User: The site on this DUF5606 domain-containing protein mixes nonpolar, polar and charged side chains, so a nanobody has to bury greasy surface without stranding hydrogen-bonding groups.

The target is: MSLEKILSISGKPGLYVLKVQTRTGFVAESLLDGKKITVSLKSNVSLLSEISIYTYESEKPLAEIMQNIAKRENNGQTISHKEDNATLLSYFREVLPEYDEERVYASDVKKIVSWYNTLQEKGLLVADAPAVAEEDTTPTTEEVVAEKAKAPAKKAKAKKE

The starting nanobody is: QVQLQESGGGLVQPGGSLRLSCTASESKRQVYSLGWYRQISGKERELVARIIGFIDYKDYSDSVKGRFTITRDNTKNTVYLQMNSLKRGDTAVYYCNAERQITTDFQAIWGQGTQVTVSS

Co-folded model of the target and the binder:
Amino acid sequence: MSLEKILSISGKPGLYVLKVQTRTGFVAESLLDGKKITVSLKSNVSLLSEISIYTYESEKPLAEIMQNIAKRENNGQTISHKEDNATLLSYFREVLPEYDEERVYASDVKKIVSWYNTLQEKGLLVADAPAVAEEDTTPTTEEVVAEKAKAPAKKAKAKKE
Amino acid sequence: QVQLQESGGGLVQPGGSLRLSCTASESKRQVYSLGWYRQISGKERELVARIIGFIDYKDYSDSVKGRFTITRDNTKNTVYLQMNSLKRGDTAVYYCNAERQITTDFQAIWGQGTQVTVSS
Repeated sequence: MSLEKILSISGKPGLYVLKVQTRTGFVAESLLDGKKITVSLKSNVSLLSEISIYTYESEKPLAEIMQNIAKRENNGQTISHKEDNATLLSYFREVLPEYDEERVYASDVKKIVSWYNTLQEKGLLVADAPAVAEEDTTPTTEEVVAEKAKAPAKKAKAKKE
Repeated sequence: QVQLQESGGGLVQPGGSLRLSCTASESKRQVYSLGWYRQISGKERELVARIIGFIDYKDYSDSVKGRFTITRDNTKNTVYLQMNSLKRGDTAVYYCNAERQITTDFQAIWGQGTQVTVSS
């Protein structure tokens, strides 16, 4: 599974696929509605392939966690991000028993399950599991020769000097 | 665990050049950005140049545009800063910096710093 072009953009719902870098930003396509938007390099952007989740011993890449969820759910949807915090945290303990409960919050788990369900619905979670009978076409990660732009994603760091 | 090792600083005349390098001392890790900051005496650390992730987007402060060039060698986990046309105002301690995203936090990793002195 590859999350290399999957973006979360602050202030915008859902996930996006990086399409092409432009002179002043980049073009991203919404996974919710397929519409393309131009995103400034100043925007706060997270690249899912570069996110890790705290564990007590170290960390685990989000991509591995998404694979674990997919395996547990037989490549189906998982629990809703709208569940209460206790339910979300209890679920996440089953997915990643070693997660650091002092550093990973319910809001983080909400994002993870929401992102998983979006990616699963769009067929972008290529499972290592046995072939699905319905002949899923391999999700096309559209390769852009120019790499993904992440310049605007200076989240909390932009406030540190 | 991961440490950054800088090298390449020193004394140089105005108009001269230096090349800084920074190597990660241990296993590779995902990083959000990799680059250089500097601290001019009496001032706060400021961005010099950085590379965002594994894409070829490079961010330079206005004071160094056209004179400094940042490059990365992924096979050696090394980032370089080529500093040309050095001015006395470039005298500073230069720090390698790596940032990575863990959950919602950005973790900053800093080198020990290397002195660059531009003087005649």

Expert: Every structure and binding effect here comes from computation, not experiment. Numbering is sequential along each chain, with no antibody scheme, and all edits are in the binder.

User: How would you describe the impact of G53N on binding?

Expert: Positive, most likely, and this mutant becomes the running best. The start has no reliable pose, and the new CDR2 asparagine keeps no steady hold on the target. Replacing a flexible glycine may settle the loop, but contacts don't explain the gain.

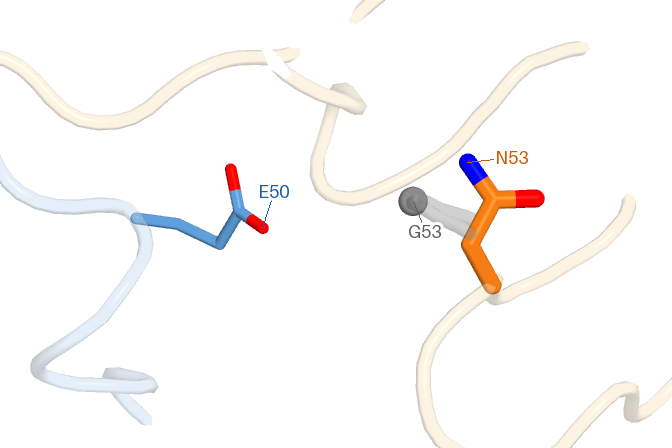
G53N near target E50, with the old side chain gray, the new one orange and target residues blue. Dashes in these pictures mark polar contacts in a single prediction; the description keeps to bonds found in a majority of the models.

User: Does I55S outperform the running best?

Expert: No, it is predicted to fall far short. In CDR2, I55 rests against target L18, Q21, F26 and L41, and its backbone hydrogen-bonds to Q21. With serine, no dependable pose emerges; it is probably too small and polar for this greasy patch.

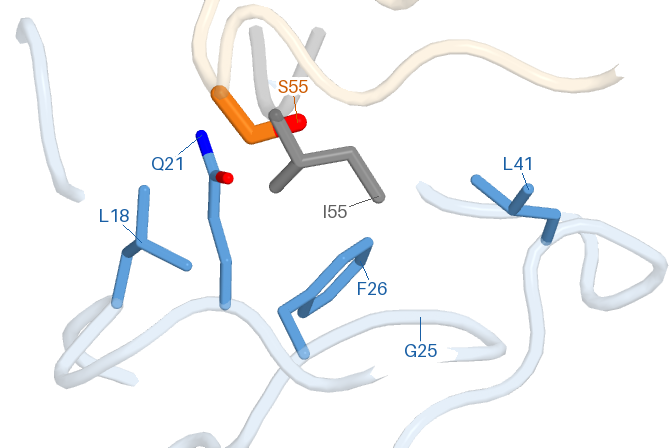
I55S with target L18, Q21, F26 and L41.

User: Is the effect of I52D on affinity positive, negative or null?

Expert: Strongly negative, as modelled. I52, in CDR2, leans on target L41, whereas the aspartate mutant finds no clear pose. A charge is probably costly beside that leucine.

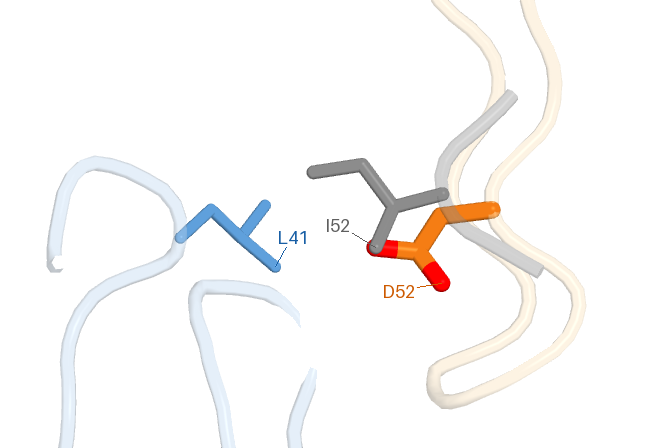
I52D with target L41.

User: Would you expect I55P to destabilise the complex?

Expert: Yes, it is likely destabilised. The pose becomes uncertain, leaving no counterpart to isoleucine's packing or its bond to target Q21. Proline restricts the backbone and lacks an amide hydrogen, and either could matter.

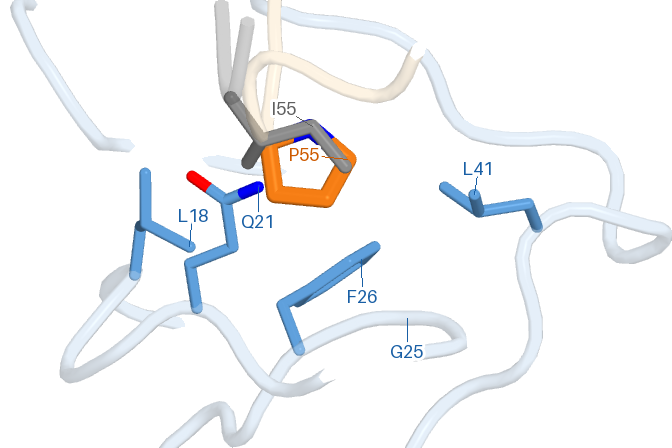
I55P laid onto the earlier pose, with target L18, Q21, F26 and L41.

User: What impact does Q101L have on binding?

Expert: A favorable one, by prediction, so it joins G53N in the running best. This CDR3 residue gives up a hydrogen bond to the backbone of target L47, but keeps its packing on S46 and I51 and its backbone pairing with S52, and now touches E50. Leucine may be cheaper to bury here than an amide.

Elsewhere, binder R29 gains target P61 and the S49 backbone, while binder I55 loses its packing on target Q21 and F26, so the effect may not be purely local.

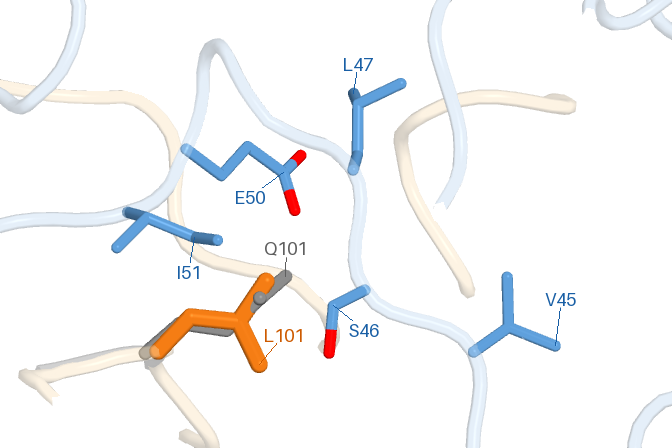
Q101L with target S46, L47, E50 and I51.

User: Is it fair to say F54L beats the running best?

Expert: No, its computed binding is far weaker. The CDR2 ring lies against target L7, L18, F26 and L47, and leucine yields no convincing pose. Being nonpolar seems insufficient without the ring's breadth.

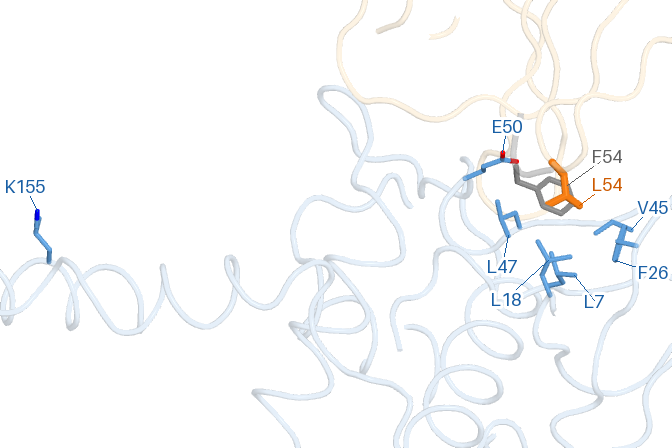
F54L with target L7, L18, F26 and L47.

User: Does Y32W raise affinity, lower it or leave it alone?

Expert: It is predicted to lower it sharply. Y32, in CDR1, only grazes target V45 and E50, yet tryptophan leaves the pose unresolved. The bigger ring may not fit, though such light contacts explain little.

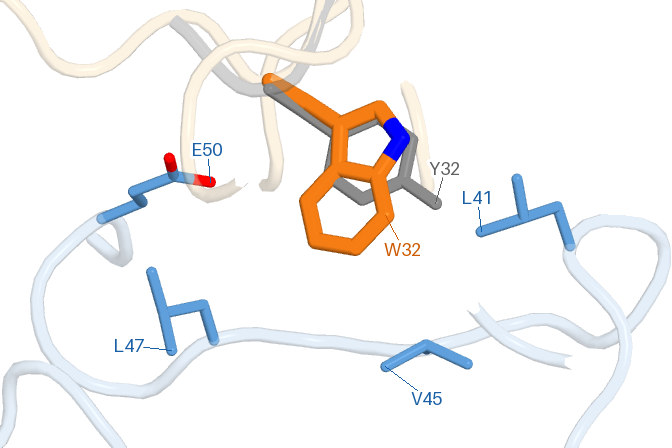
Y32W laid onto the earlier pose, with target V45, L47 and E50.

User: Should I55Q destabilise the complex?

Expert: Yes, severely, according to the prediction. I55 now sits on target L18 and L41, and the glutamine mutant has no trustworthy pose. Glutamine is longer than serine, so length apparently cannot make up for polarity.

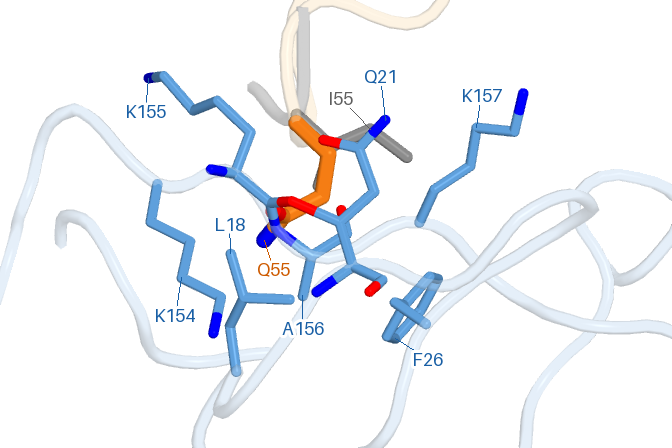
I55Q laid onto the earlier pose, with target L18, Q21 and F26.

User: How does I102V affect binding?

Expert: Negatively, most likely. In CDR3, I102 spans target Y54 and E59, while valine reaches only Y54. The lost reach seems to outweigh small gains elsewhere, such as binder T103 meeting target I53.

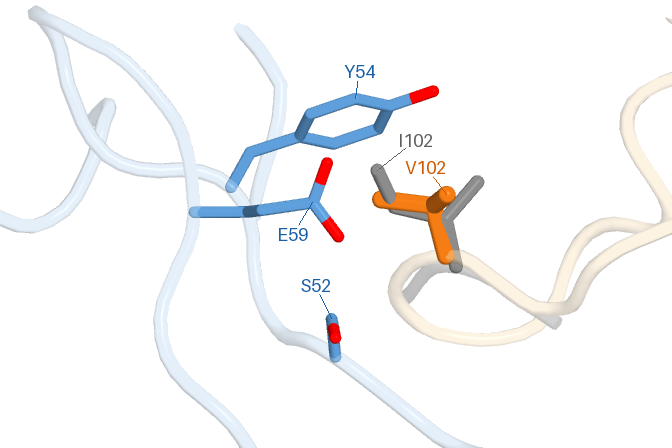
I102V with target S52, Y54 and E59.

User: Does F106I improve on the running best?

Expert: No, it is expected to underperform. F106, in CDR3, brushes target N44 and V45, but isoleucine makes no lasting contact, and binder I52 slips off target L41. Even a lightly placed ring may help seat the loop.

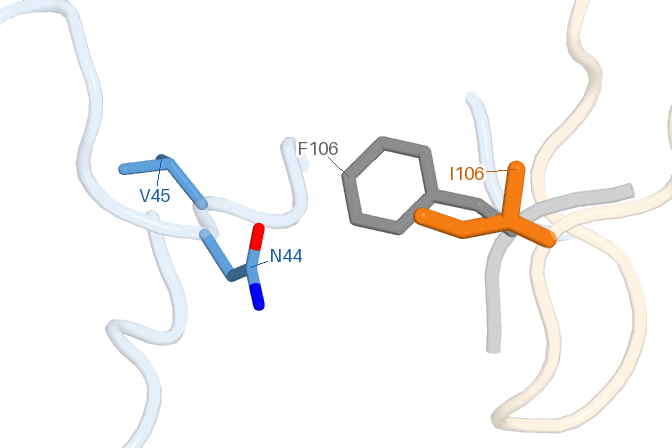
F106I with target N44 and V45.

User: Is the effect of I55F positive, negative or null?

Expert: Positive, as computed, and it is carried forward with G53N+Q101L. Where isoleucine touches target L18 and L41, phenylalanine also covers Q21, F26, V45 and L47, and the backbone bond to Q21 returns. A broad nonpolar ring plausibly fills the patch better than anything else tried here.

Binder Y32 also settles against target N44, V45 and L47, although binder I52 leaves target L41 and binder F54 leaves target L7 and F26.

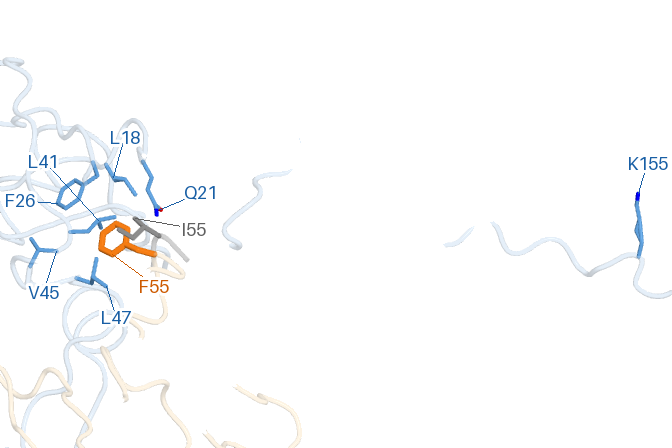
I55F with target L18, Q21, F26, L41, V45 and L47.

User: Would you expect F106L to destabilise the complex?

Expert: Yes, the predicted loss is large. F106 now rests fully on target N44 and V45, whereas leucine just skims N44. Binder Y32 loses its hold on the same pair, suggesting that the ring supports neighboring contacts.

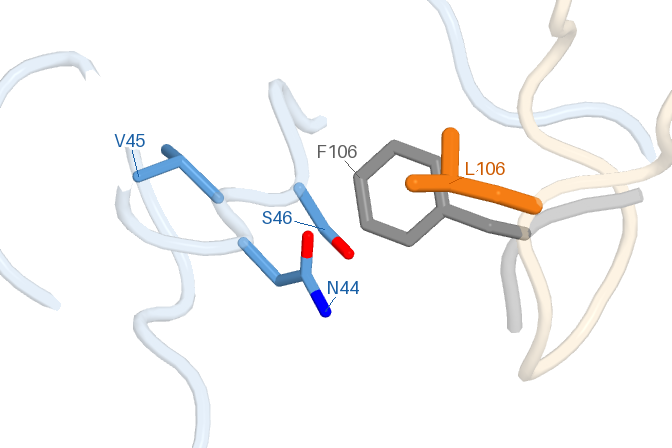
F106L with target N44, V45 and S46.

User: How would you describe the impact of R29T?

Expert: Negligible, most likely, so the running best keeps R29. This CDR1 arginine hydrogen-bonds to target S52 and the S49 and E50 backbones, and lies against E50 and P61. Threonine merely grazes target E59. Binder Q30 moves onto target E50 and may compensate, or the arginine's bonds may be worth little against water.

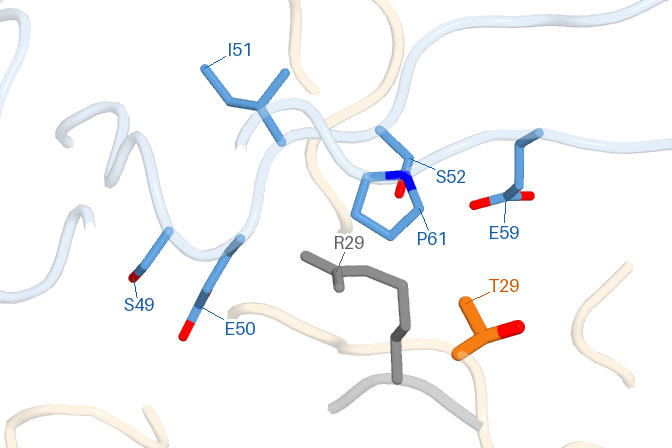
R29T with target S49, E50, S52, E59 and P61.

User: With F55 in place, does F54L outperform the running best?

Expert: No, it is modelled as much weaker. F54 contacts target L18 and L47, while leucine shifts to F26 and L41, and binder R29 loses target S49, E50 and P61. New hydrogen bonds from binder Y32 and N53 don't rescue it. The ring at 54 may help set the binder's orientation.

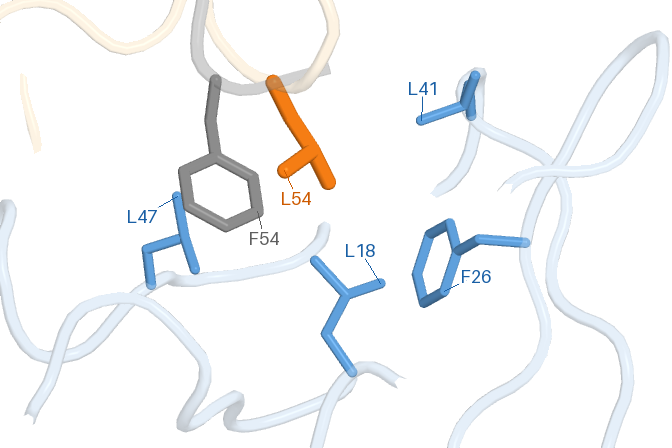
F54L, with the old binder laid onto the new pose, beside target L18, F26, L41 and L47.

User: Is Y32I positive, negative or neutral for affinity?

Expert: Very negative, by prediction. Y32 nestles against target N44 and L47 and hydrogen-bonds to the V45 backbone; isoleucine gives no settled pose. Since tryptophan also fares badly, tyrosine's particular shape and hydroxyl may both count.

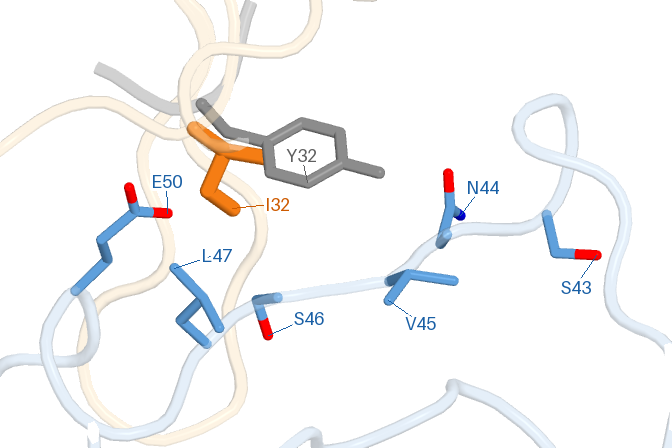
Y32I with target N44, V45 and L47.

User: Would I102F destabilise the complex?

Expert: Yes, that is likely. Phenylalanine keeps isoleucine's current contacts with target S52, Y54 and E59 and adds I53, but binder R50 loses its hydrogen bonds to target K42 and N44, and binder Y32 leaves N44. The extra bulk may lever the binder away from that loop.

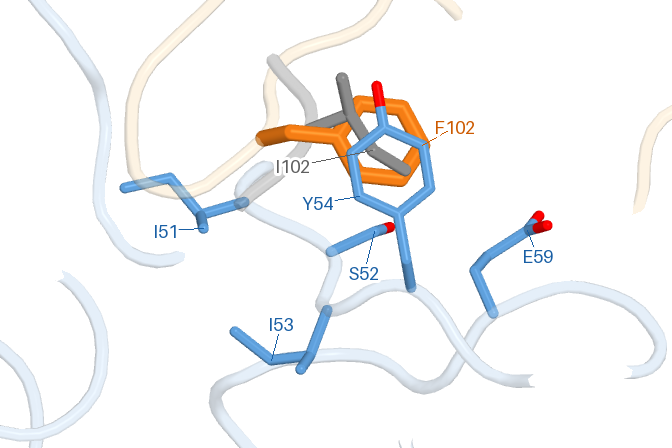
I102F with target S52, I53, Y54 and E59.

User: What impact does Y57F have on binding?

Expert: Probably next to none, so the running best stands. Either CDR2 ring sits on target L41; phenylalanine also touches target K42, as does binder D59. The hydroxyl appears dispensable.

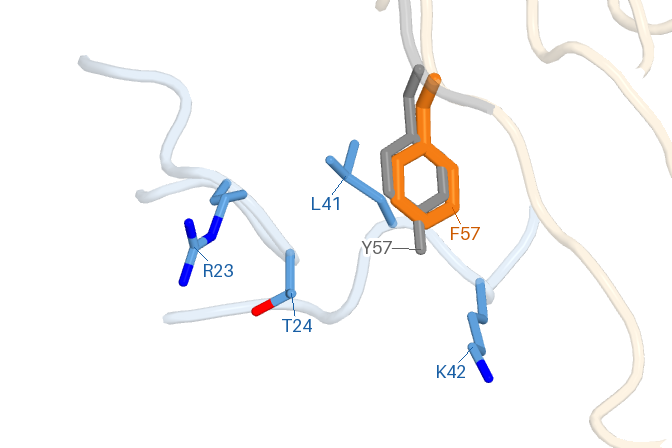
Y57F with target L41 and K42.

User: Which design is best overall?

Expert: G53N+I55F+Q101L, which is predicted to bind far better than the start, though its interface is modelled with only moderate confidence.

Its sequence is: QVQLQESGGGLVQPGGSLRLSCTASESKRQVYSLGWYRQISGKERELVARIINFFDYKDYSDSVKGRFTITRDNTKNTVYLQMNSLKRGDTAVYYCNAERLITTDFQAIWGQGTQVTVSS

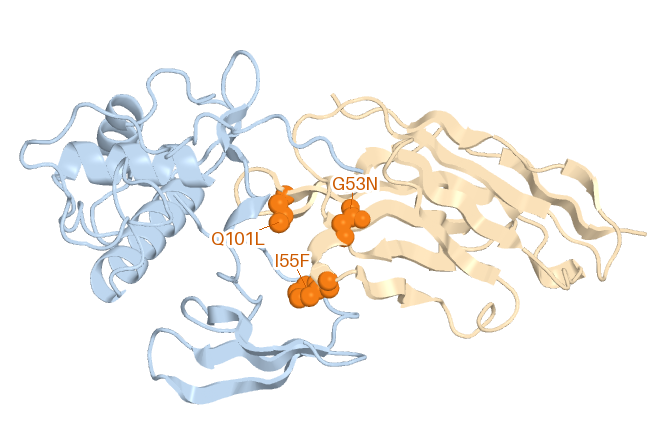
The final complex, with the target pale blue, the binder pale orange and the changed side chains as orange spheres.

User: What does this target want from a binder?

Expert: The predictions favor phenylalanines at binder 54 and 55, covering the nonpolar patch around target L18, F26, L41 and L47. Along the target's N44 to L47 loop, they favor tyrosine at binder 32 and phenylalanine at 106. In CDR3, they prefer leucine at 101 and mid-sized isoleucine at 102, with the backbones of 101 and 103 pairing with target S52. Asparagine at binder 53 seems to help indirectly.

Modelled salt bridges join binder D59 to target K42 and binder R100 to target E59, but no mutant tests them. Binder 29 tolerates threonine, and 57 tolerates phenylalanine.

The predictions argue against polar residues or proline at binder 55, aspartate at 52, aliphatic replacements for the rings at 32, 54 and 106, tryptophan at 32, and either shrinking or enlarging 102.